User: What is the target, and where is the site?

Model: It is the quinol monooxygenase YgiN from Nocardioidaceae, possibly one domain of it. The site is a largely hydrophobic patch spanning helices, strands and a loop.

User: Here is the target sequence: MINVTAAITVKPGQGPALEAAFAAARPDTLQEPGCLRYDLQRVRRSDDRYLVLETWASPAALKEHGSTERFADFGKALSEIVAGAPDVTVYEPVGEQVALG

The starting antibody Fv is: VH: DVQLQESGPSLVKPSQTLSLTCSVTGDSDGILGGSWIRKFPGNRLEYMGFVSYFGFTAYNPSLKSRISITRDTSKNQYYLDLNSVTTEDTATYYCANQRLEYWGQGTLVTVSA VL: DIVLTQSPATLSVTPGNSVSLSCRASQSVEDNLHWYQQKSHESPRLLIKYATKLESGIPSRFSGSGSGTDFTLSINSVETEDFGMYFCQQSKGLHRTFGGGTKLEIK

Here is the predicted structure of the unmutated complex.
Amino acid sequence: MINVTAAITVKPGQGPALEAAFAAARPDTLQEPGCLRYDLQRVRRSDDRYLVLETWASPAALKEHGSTERFADFGKALSEIVAGAPDVTVYEPVGEQVALG
Amino acid sequence: DVQLQESGPSLVKPSQTLSLTCSVTGDSDGILGGSWIRKFPGNRLEYMGFVSYFGFTAYNPSLKSRISITRDTSKNQYYLDLNSVTTEDTATYYCANQRLEYWGQGTLVTVSA
Amino acid sequence: DIVLTQSPATLSVTPGNSVSLSCRASQSVEDNLHWYQQKSHESPRLLIKYATKLESGIPSRFSGSGSGTDFTLSINSVETEDFGMYFCQQSKGLHRTFGGGTKLEIK
Repeated sequence: MINVTAAITVKPGQGPALEAAFAAARPDTLQEPGCLRYDLQRVRRSDDRYLVLETWASPAALKEHGSTERFADFGKALSEIVAGAPDVTVYEPVGEQVALG
Repeated sequence: DVQLQESGPSLVKPSQTLSLTCSVTGDSDGILGGSWIRKFPGNRLEYMGFVSYFGFTAYNPSLKSRISITRDTSKNQYYLDLNSVTTEDTATYYCANQRLEYWGQGTLVTVSA
Repeated sequence: DIVLTQSPATLSVTPGNSVSLSCRASQSVEDNLHWYQQKSHESPRLLIKYATKLESGIPSRFSGSGSGTDFTLSINSVETEDFGMYFCQQSKGLHRTFGGGTKLEIK
């Protein structure tokens, strides 16, 4: 099980566009094998900074997600609205974890 | 540990396309975005562009008409194609992750008739 | 393009002395300014990220300061292994640029 964060800053006024693009991609992404979480967060008190919270059952599941045409289409939509390069980090668990499911 | 390795030709003729591959190991997730940077004779560094984890690209405006950076996540590889090269494209080419934290060893590419 | 101007172009120093290298941006990059070292025949090595944050494994004699348009890399008590090129690099927005570099050489 691995967690991923993707920090996204959008151009002024493009928050609704990101939110709409994410909402359109989310239902089918959650149906991908090994997808356990796929949630969009907005930084509190910000109109343009977001974080995608992802959990994947395995690194292989994450690689398959990154190879889908749906993910490529989402990336193309992002390229028109982001203010900078998205910052993506992959995490491994450290120590004991709380069982949430 | 993340490791990057450039591969491709060391000699290219003017007007041809320079094609390089960056192979990434130690990154089993294929997550890191890929960047290309070159160093000219005289120690000037030029950022060429990147392909993100999300698959979109951003390029140095001075290269925009001639450059393509692509990725193959399943192979953990990133690619540089630079079209219509001239002797001014002679440089050492580096690949790096998107944050420029990990760099390859660099490969010298000479453009000569 | 955001132009980064590094000064001096060459800095000669006796080992044991301290030095400061300047990087000036043509417009504000906030804290999106990073410092690299490149020795002969080696790849660039990240020293300082986000103006002030020392990269893991880099000696504590290196430090960074500044924000906006004016940035400084400081080397306290230069050692012989510190000689080489130093570059600043900005990551504001999508297009990144490097400064022209400062050569640190033995006096």

How do they meet?

Model: All structures and binding changes here are computed, not measured. Numbering is sequential along each chain; binder residues carry VH or VL, and the rest are the target's. CDR-H2 faces Phe71, Leu78 and Pro86, CDR-H1 meets Val90, CDR-H3 pairs with Asp87, and CDR-L3 touches Gly84. This design is the parent until a mutant beats it.

User: Is VH F54L expected to bind less well than the parent?

Model: Yes, much weaker binding is expected. VH Phe54 nestles among Ala6, Phe71, Phe74, Leu78, Pro86 and Val88. The leucine mutant cannot be placed reliably, which suggests that hydrophobicity alone is insufficient here.

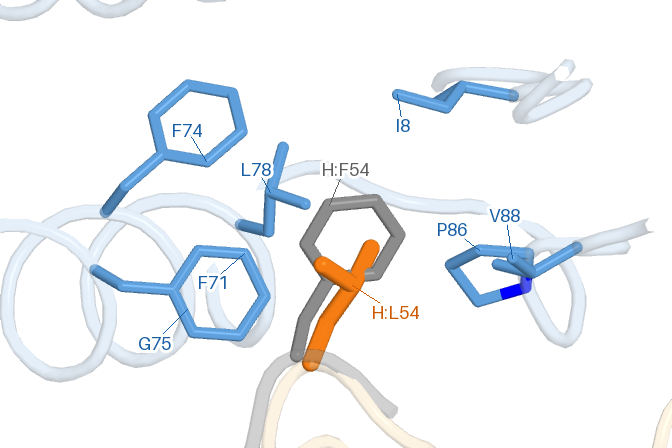
VH F54L near Phe71, Phe74 and Leu78, with the old side chain gray, the new orange and target residues blue. Dashes in these pictures mark polar contacts in a single prediction; the discussion ignores those that don't recur across predictions.

User: Is VH I31L predicted to be an improvement?

Model: No, a step backward. Both isomers rest against Leu62 and Val90, so the contacts leave the loss unexplained.

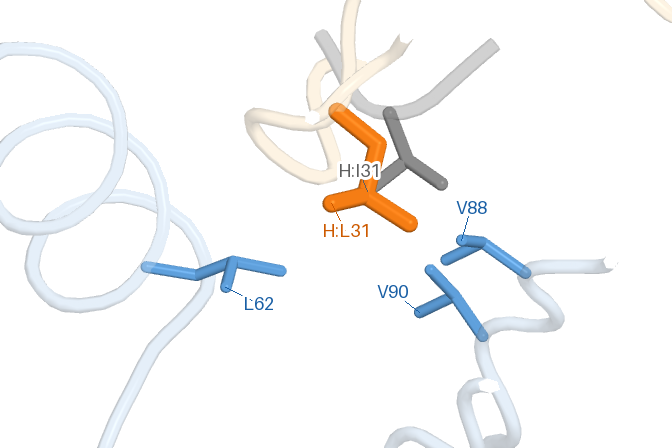
VH I31L near Leu62, Val88 and Val90.

User: Up, down or flat: binding after VL R96Y?

Model: Up, by prediction, making this the new parent. Arginine and tyrosine both just graze Ala85. Shedding a charge beside a nonpolar residue may help, but no new contact appears.

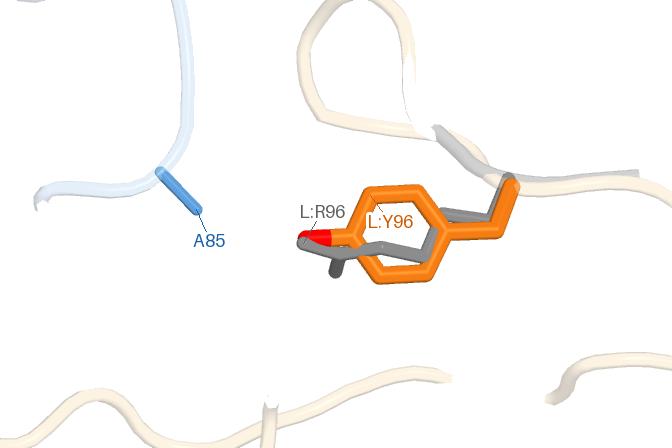
VL R96Y near Ala85.

User: Characterise the effect of VH F56T with VL G93Y and L94I.

Model: Strongly unfavourable in the prediction. VH Thr56 keeps Gly75, Leu78 and Ser79 but loses the ring's reach to Val82 and Pro86. VL Ile94 also loses Val82, and VL Tyr93 only brushes Ala83. Hydrogen bonds shift elsewhere, and no single mutation can be blamed.

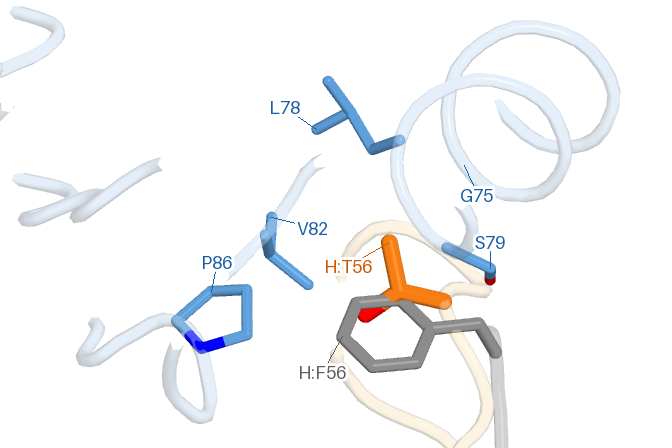
VH F56T near Leu78, Val82 and Pro86.

User: Is weaker binding predicted for VH G30A?

Model: No, better binding is predicted, and this becomes the parent. Neither residue contacts the target consistently. Alanine restricts the backbone more than glycine, so it may steady CDR-H1.

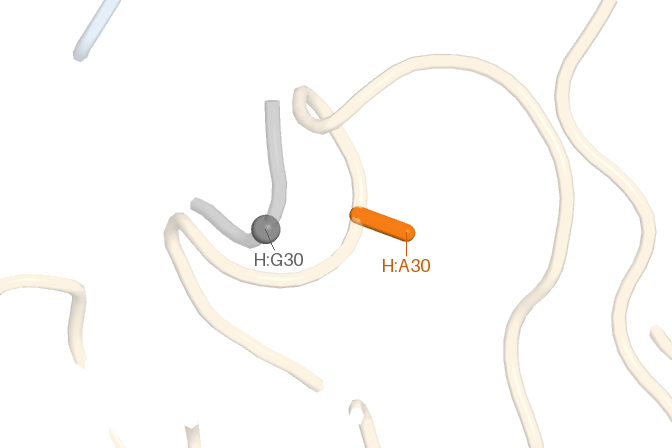
VH G30A, with the old binder laid onto the new pose and no target residue close enough to draw.

User: Is VL G93T predicted to improve on the parent?

Model: No, it is a setback. Glycine skims Ala83, Gly84 and Ala85, while threonine makes no lasting contact here. Such light contacts offer little explanation.

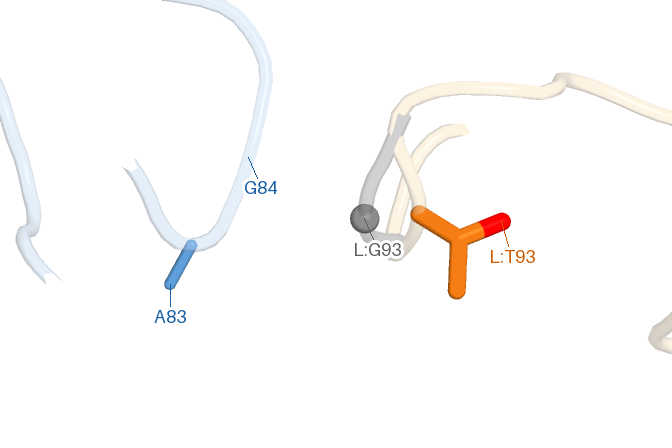
VL G93T near Ala83 and Gly84.

User: Up, down or flat after VH F54H?

Model: Sharply down, as modelled. Histidine retains Phe71, Leu78 and Pro86 but loses Ala6, Ile8 and Phe74, and VH Tyr53 loses its hydrogen bond to Glu54. The smaller, polar ring seems to underfill the pocket.

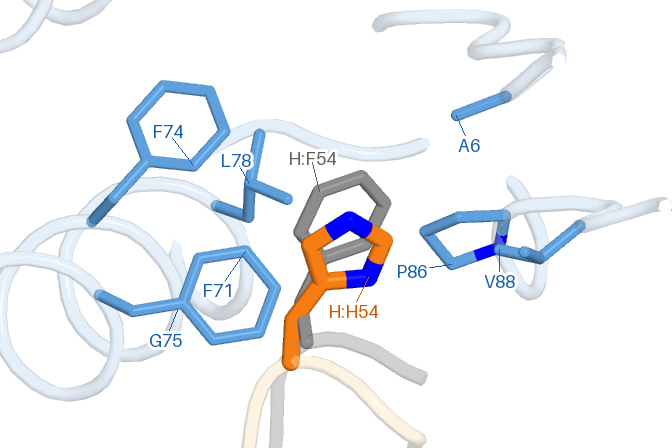
VH F54H near Ala6, Phe71, Phe74 and Leu78.

User: Characterise the effect of VH S52D.

Model: Predicted binding suffers badly. Both residues only graze Pro86, but VH Phe56 loses its packing against Leu78 and Pro86. A carboxylate beside this nonpolar surface may unsettle the loop.

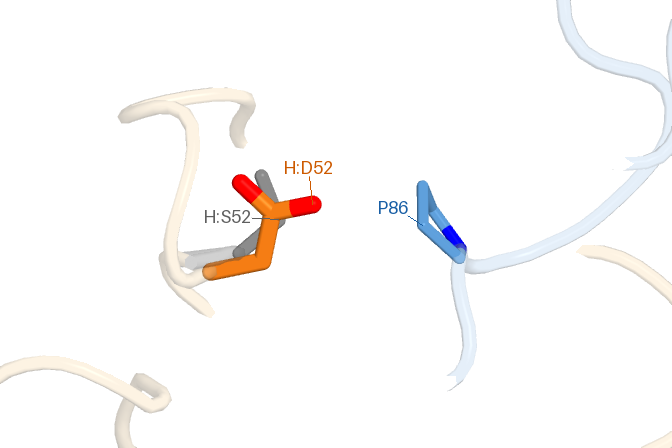
VH S52D near Pro86.

User: Is VH F56T alone expected to weaken binding?

Model: Yes, weaker binding is expected. Threonine again falls short of Val82 and Pro86. VH Ser52 gains Pro86 and VL Leu94 gains Ala83, apparently without making up for the ring.

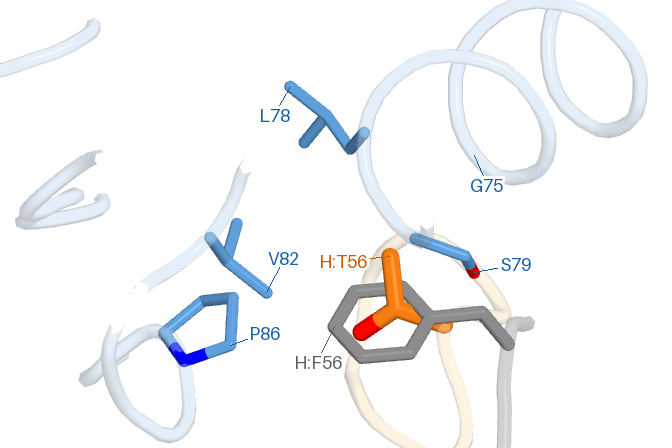
VH F56T near Gly75, Leu78, Ser79, Val82 and Pro86.

User: Are VH F54Y and F56P with VL Y50P a predicted improvement?

Model: No, a long step backward. VH Tyr54 keeps the pocket contacts, adds Val88 and hydrogen-bonds to Glu54, while VH Tyr53 loses that bond. VH Pro56 gives up Gly75, and VL Pro50 loses a faint contact with Asp87. The prolines might distort their loops, but the three effects cannot be separated.

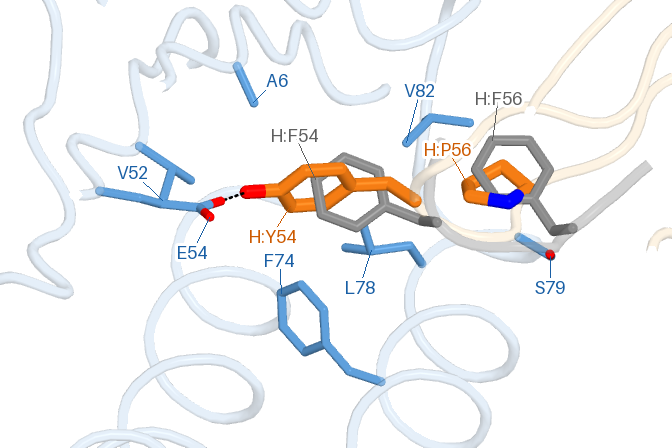
VH F54Y and F56P near Glu54, Phe74, Leu78 and Val82.

User: Up, down or flat after VL L94Y?

Model: Far down, by prediction. Leucine lies against Val82 and Gly84; tyrosine trades Val82 for Ala83. Its long, flat ring may fit this loop poorly.

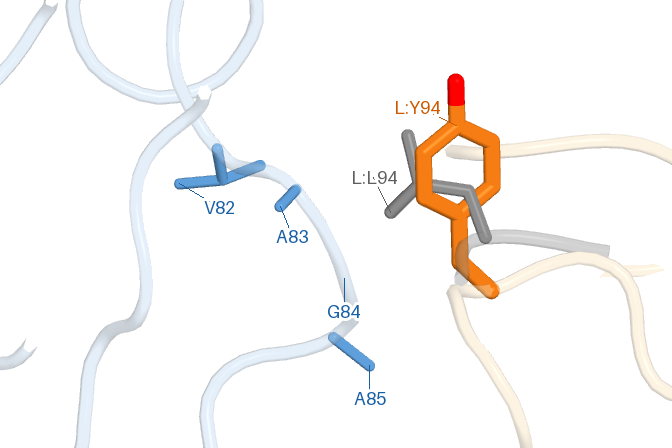
VL L94Y near Val82, Ala83 and Gly84.

User: Characterise the effect of VH L32R.

Model: Unfavourable: computed binding suffers. Leucine brushes Val90, whereas arginine brushes Leu62, Gly66 and Phe71, none of which can pair with its charge. The VH Tyr53 bond to Glu54 also disappears, which may contribute.

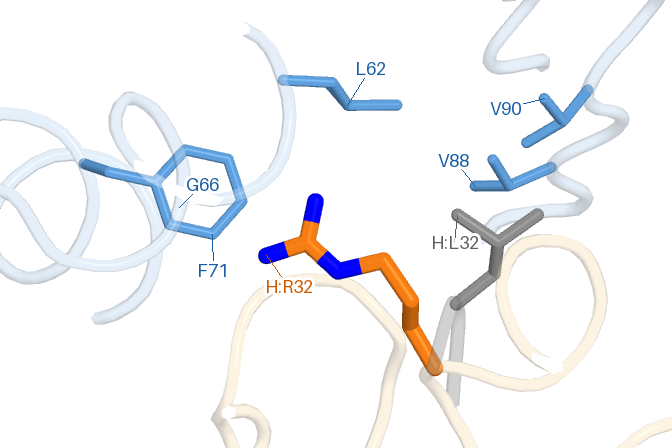
VH L32R near Leu62, Gly66, Phe71 and Val90.

User: Would VH D29M be expected to bind less well?

Model: No, comparable binding is expected, and the parent stays. Methionine packs against Val90, which aspartate only grazes, but the extra contact seems to count for little.

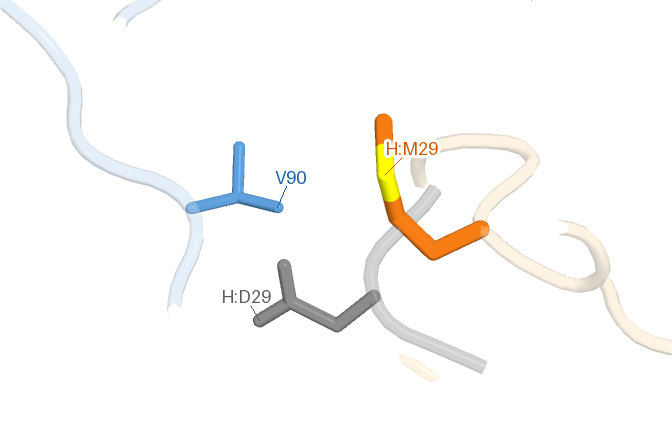
VH D29M near Val90.

User: Is VL L94V predicted to be an improvement?

Model: No, a large setback. The shorter valine keeps Gly84 but loses Val82, as isoleucine and tyrosine do. Leucine's particular reach and branching probably matter.

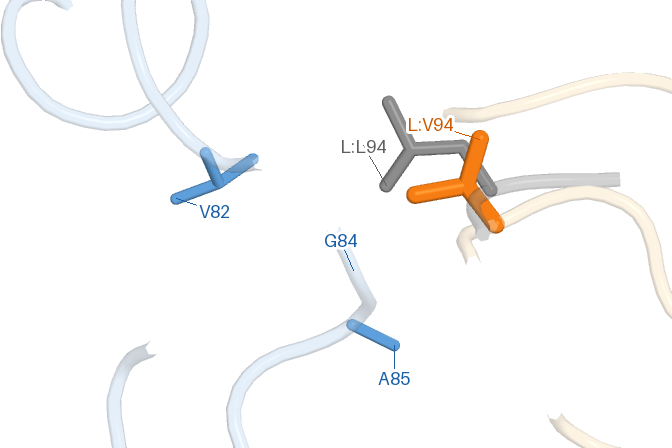
VL L94V near Val82, Gly84 and Ala85.

User: Up, down or flat after VH S52I?

Model: Steeply down in the model. Isoleucine adds only a light touch on Ala85. VH Tyr53 gains some packing and VH Phe54 a backbone hydrogen bond to Gly75, but the latter loses Ile8 and Pro86. Like aspartate, isoleucine disturbs a neighbouring phenylalanine, suggesting there is little room beyond serine.

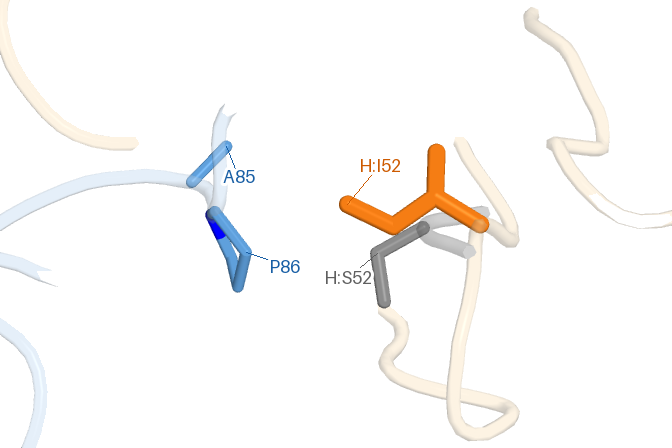
VH S52I near Ala85 and Pro86.

User: Characterise the effect of VH F54Q.

Model: The predicted effect is very unfavourable. Like histidine, glutamine loses Ala6, Ile8 and Phe74, and its amide probably suits the oily pocket poorly. VH Asp27 also comes near the like-charged Glu92.

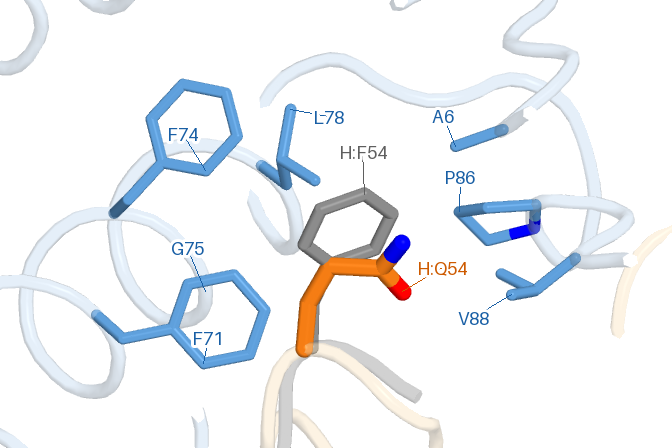
VH F54Q near Ala6, Phe71, Phe74 and Leu78.

User: Is weaker binding expected from VH T57S with VL G93T and Y96Q?

Model: No, better binding is expected, so all three carry forward. VH position 57 stays clear of the target, VL Thr93 skims Ala83 and Gly84, and VL Gln96 grazes Ala85 as tyrosine does. VH Tyr53 gains packing against Glu54. No one mutation can take the credit, and since VL G93T alone is a predicted loss, context appears to matter.

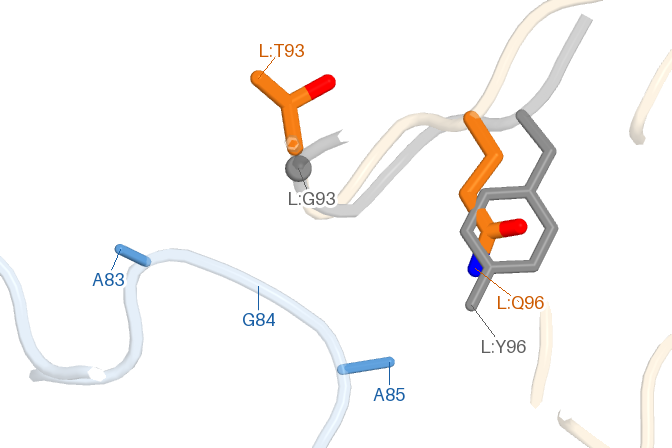
VL G93T and Y96Q near Ala83, Gly84 and Ala85.

User: Which design is best overall?

Model: That last mutant, with a confidently modelled interface and far better predicted binding than the start. Relative to the start, it carries VH G30A and T57S and VL G93T and R96Q.

Its sequence is: VH: DVQLQESGPSLVKPSQTLSLTCSVTGDSDAILGGSWIRKFPGNRLEYMGFVSYFGFSAYNPSLKSRISITRDTSKNQYYLDLNSVTTEDTATYYCANQRLEYWGQGTLVTVSA VL: DIVLTQSPATLSVTPGNSVSLSCRASQSVEDNLHWYQQKSHESPRLLIKYATKLESGIPSRFSGSGSGTDFTLSINSVETEDFGMYFCQQSKTLHQTFGGGTKLEIK

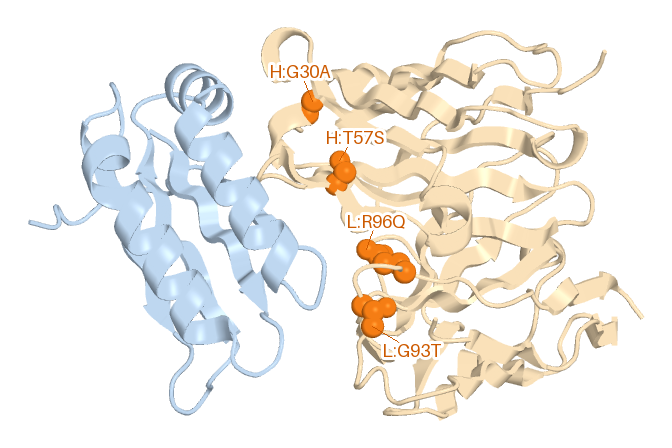
The final complex, with the target pale blue, the binder pale orange and side chains that differ from the start as orange spheres.

User: What does this target want from a binder?

Model: The predictions favour a hydrophobic core built on CDR-H2: phenylalanine at VH 54 in the pocket of Ala6, Ile8, Phe71, Phe74, Leu78 and Pro86, another at VH 56 reaching Val82 and Pro86, and a small serine at VH 52. They also prefer isoleucine at VH 31 against Leu62 and leucine at VL 94 on the Gly84 loop, although its Val82 contact is absent from the final model.

VH Tyr53 hydrogen-bonds to Glu54, while VH Arg99 forms a salt bridge with Asp87 and hydrogen bonds to Thr89 and the Val88 backbone. Neither is mutated, so their importance is inferred from contacts.

The predicted gains come at the margins, with alanine at VH 30 and an uncharged residue at VL 96. The models argue against smaller or polar replacements for the two phenylalanines, bulk or charge at VH 52, arginine at VH 32, and reshaping VL Leu94.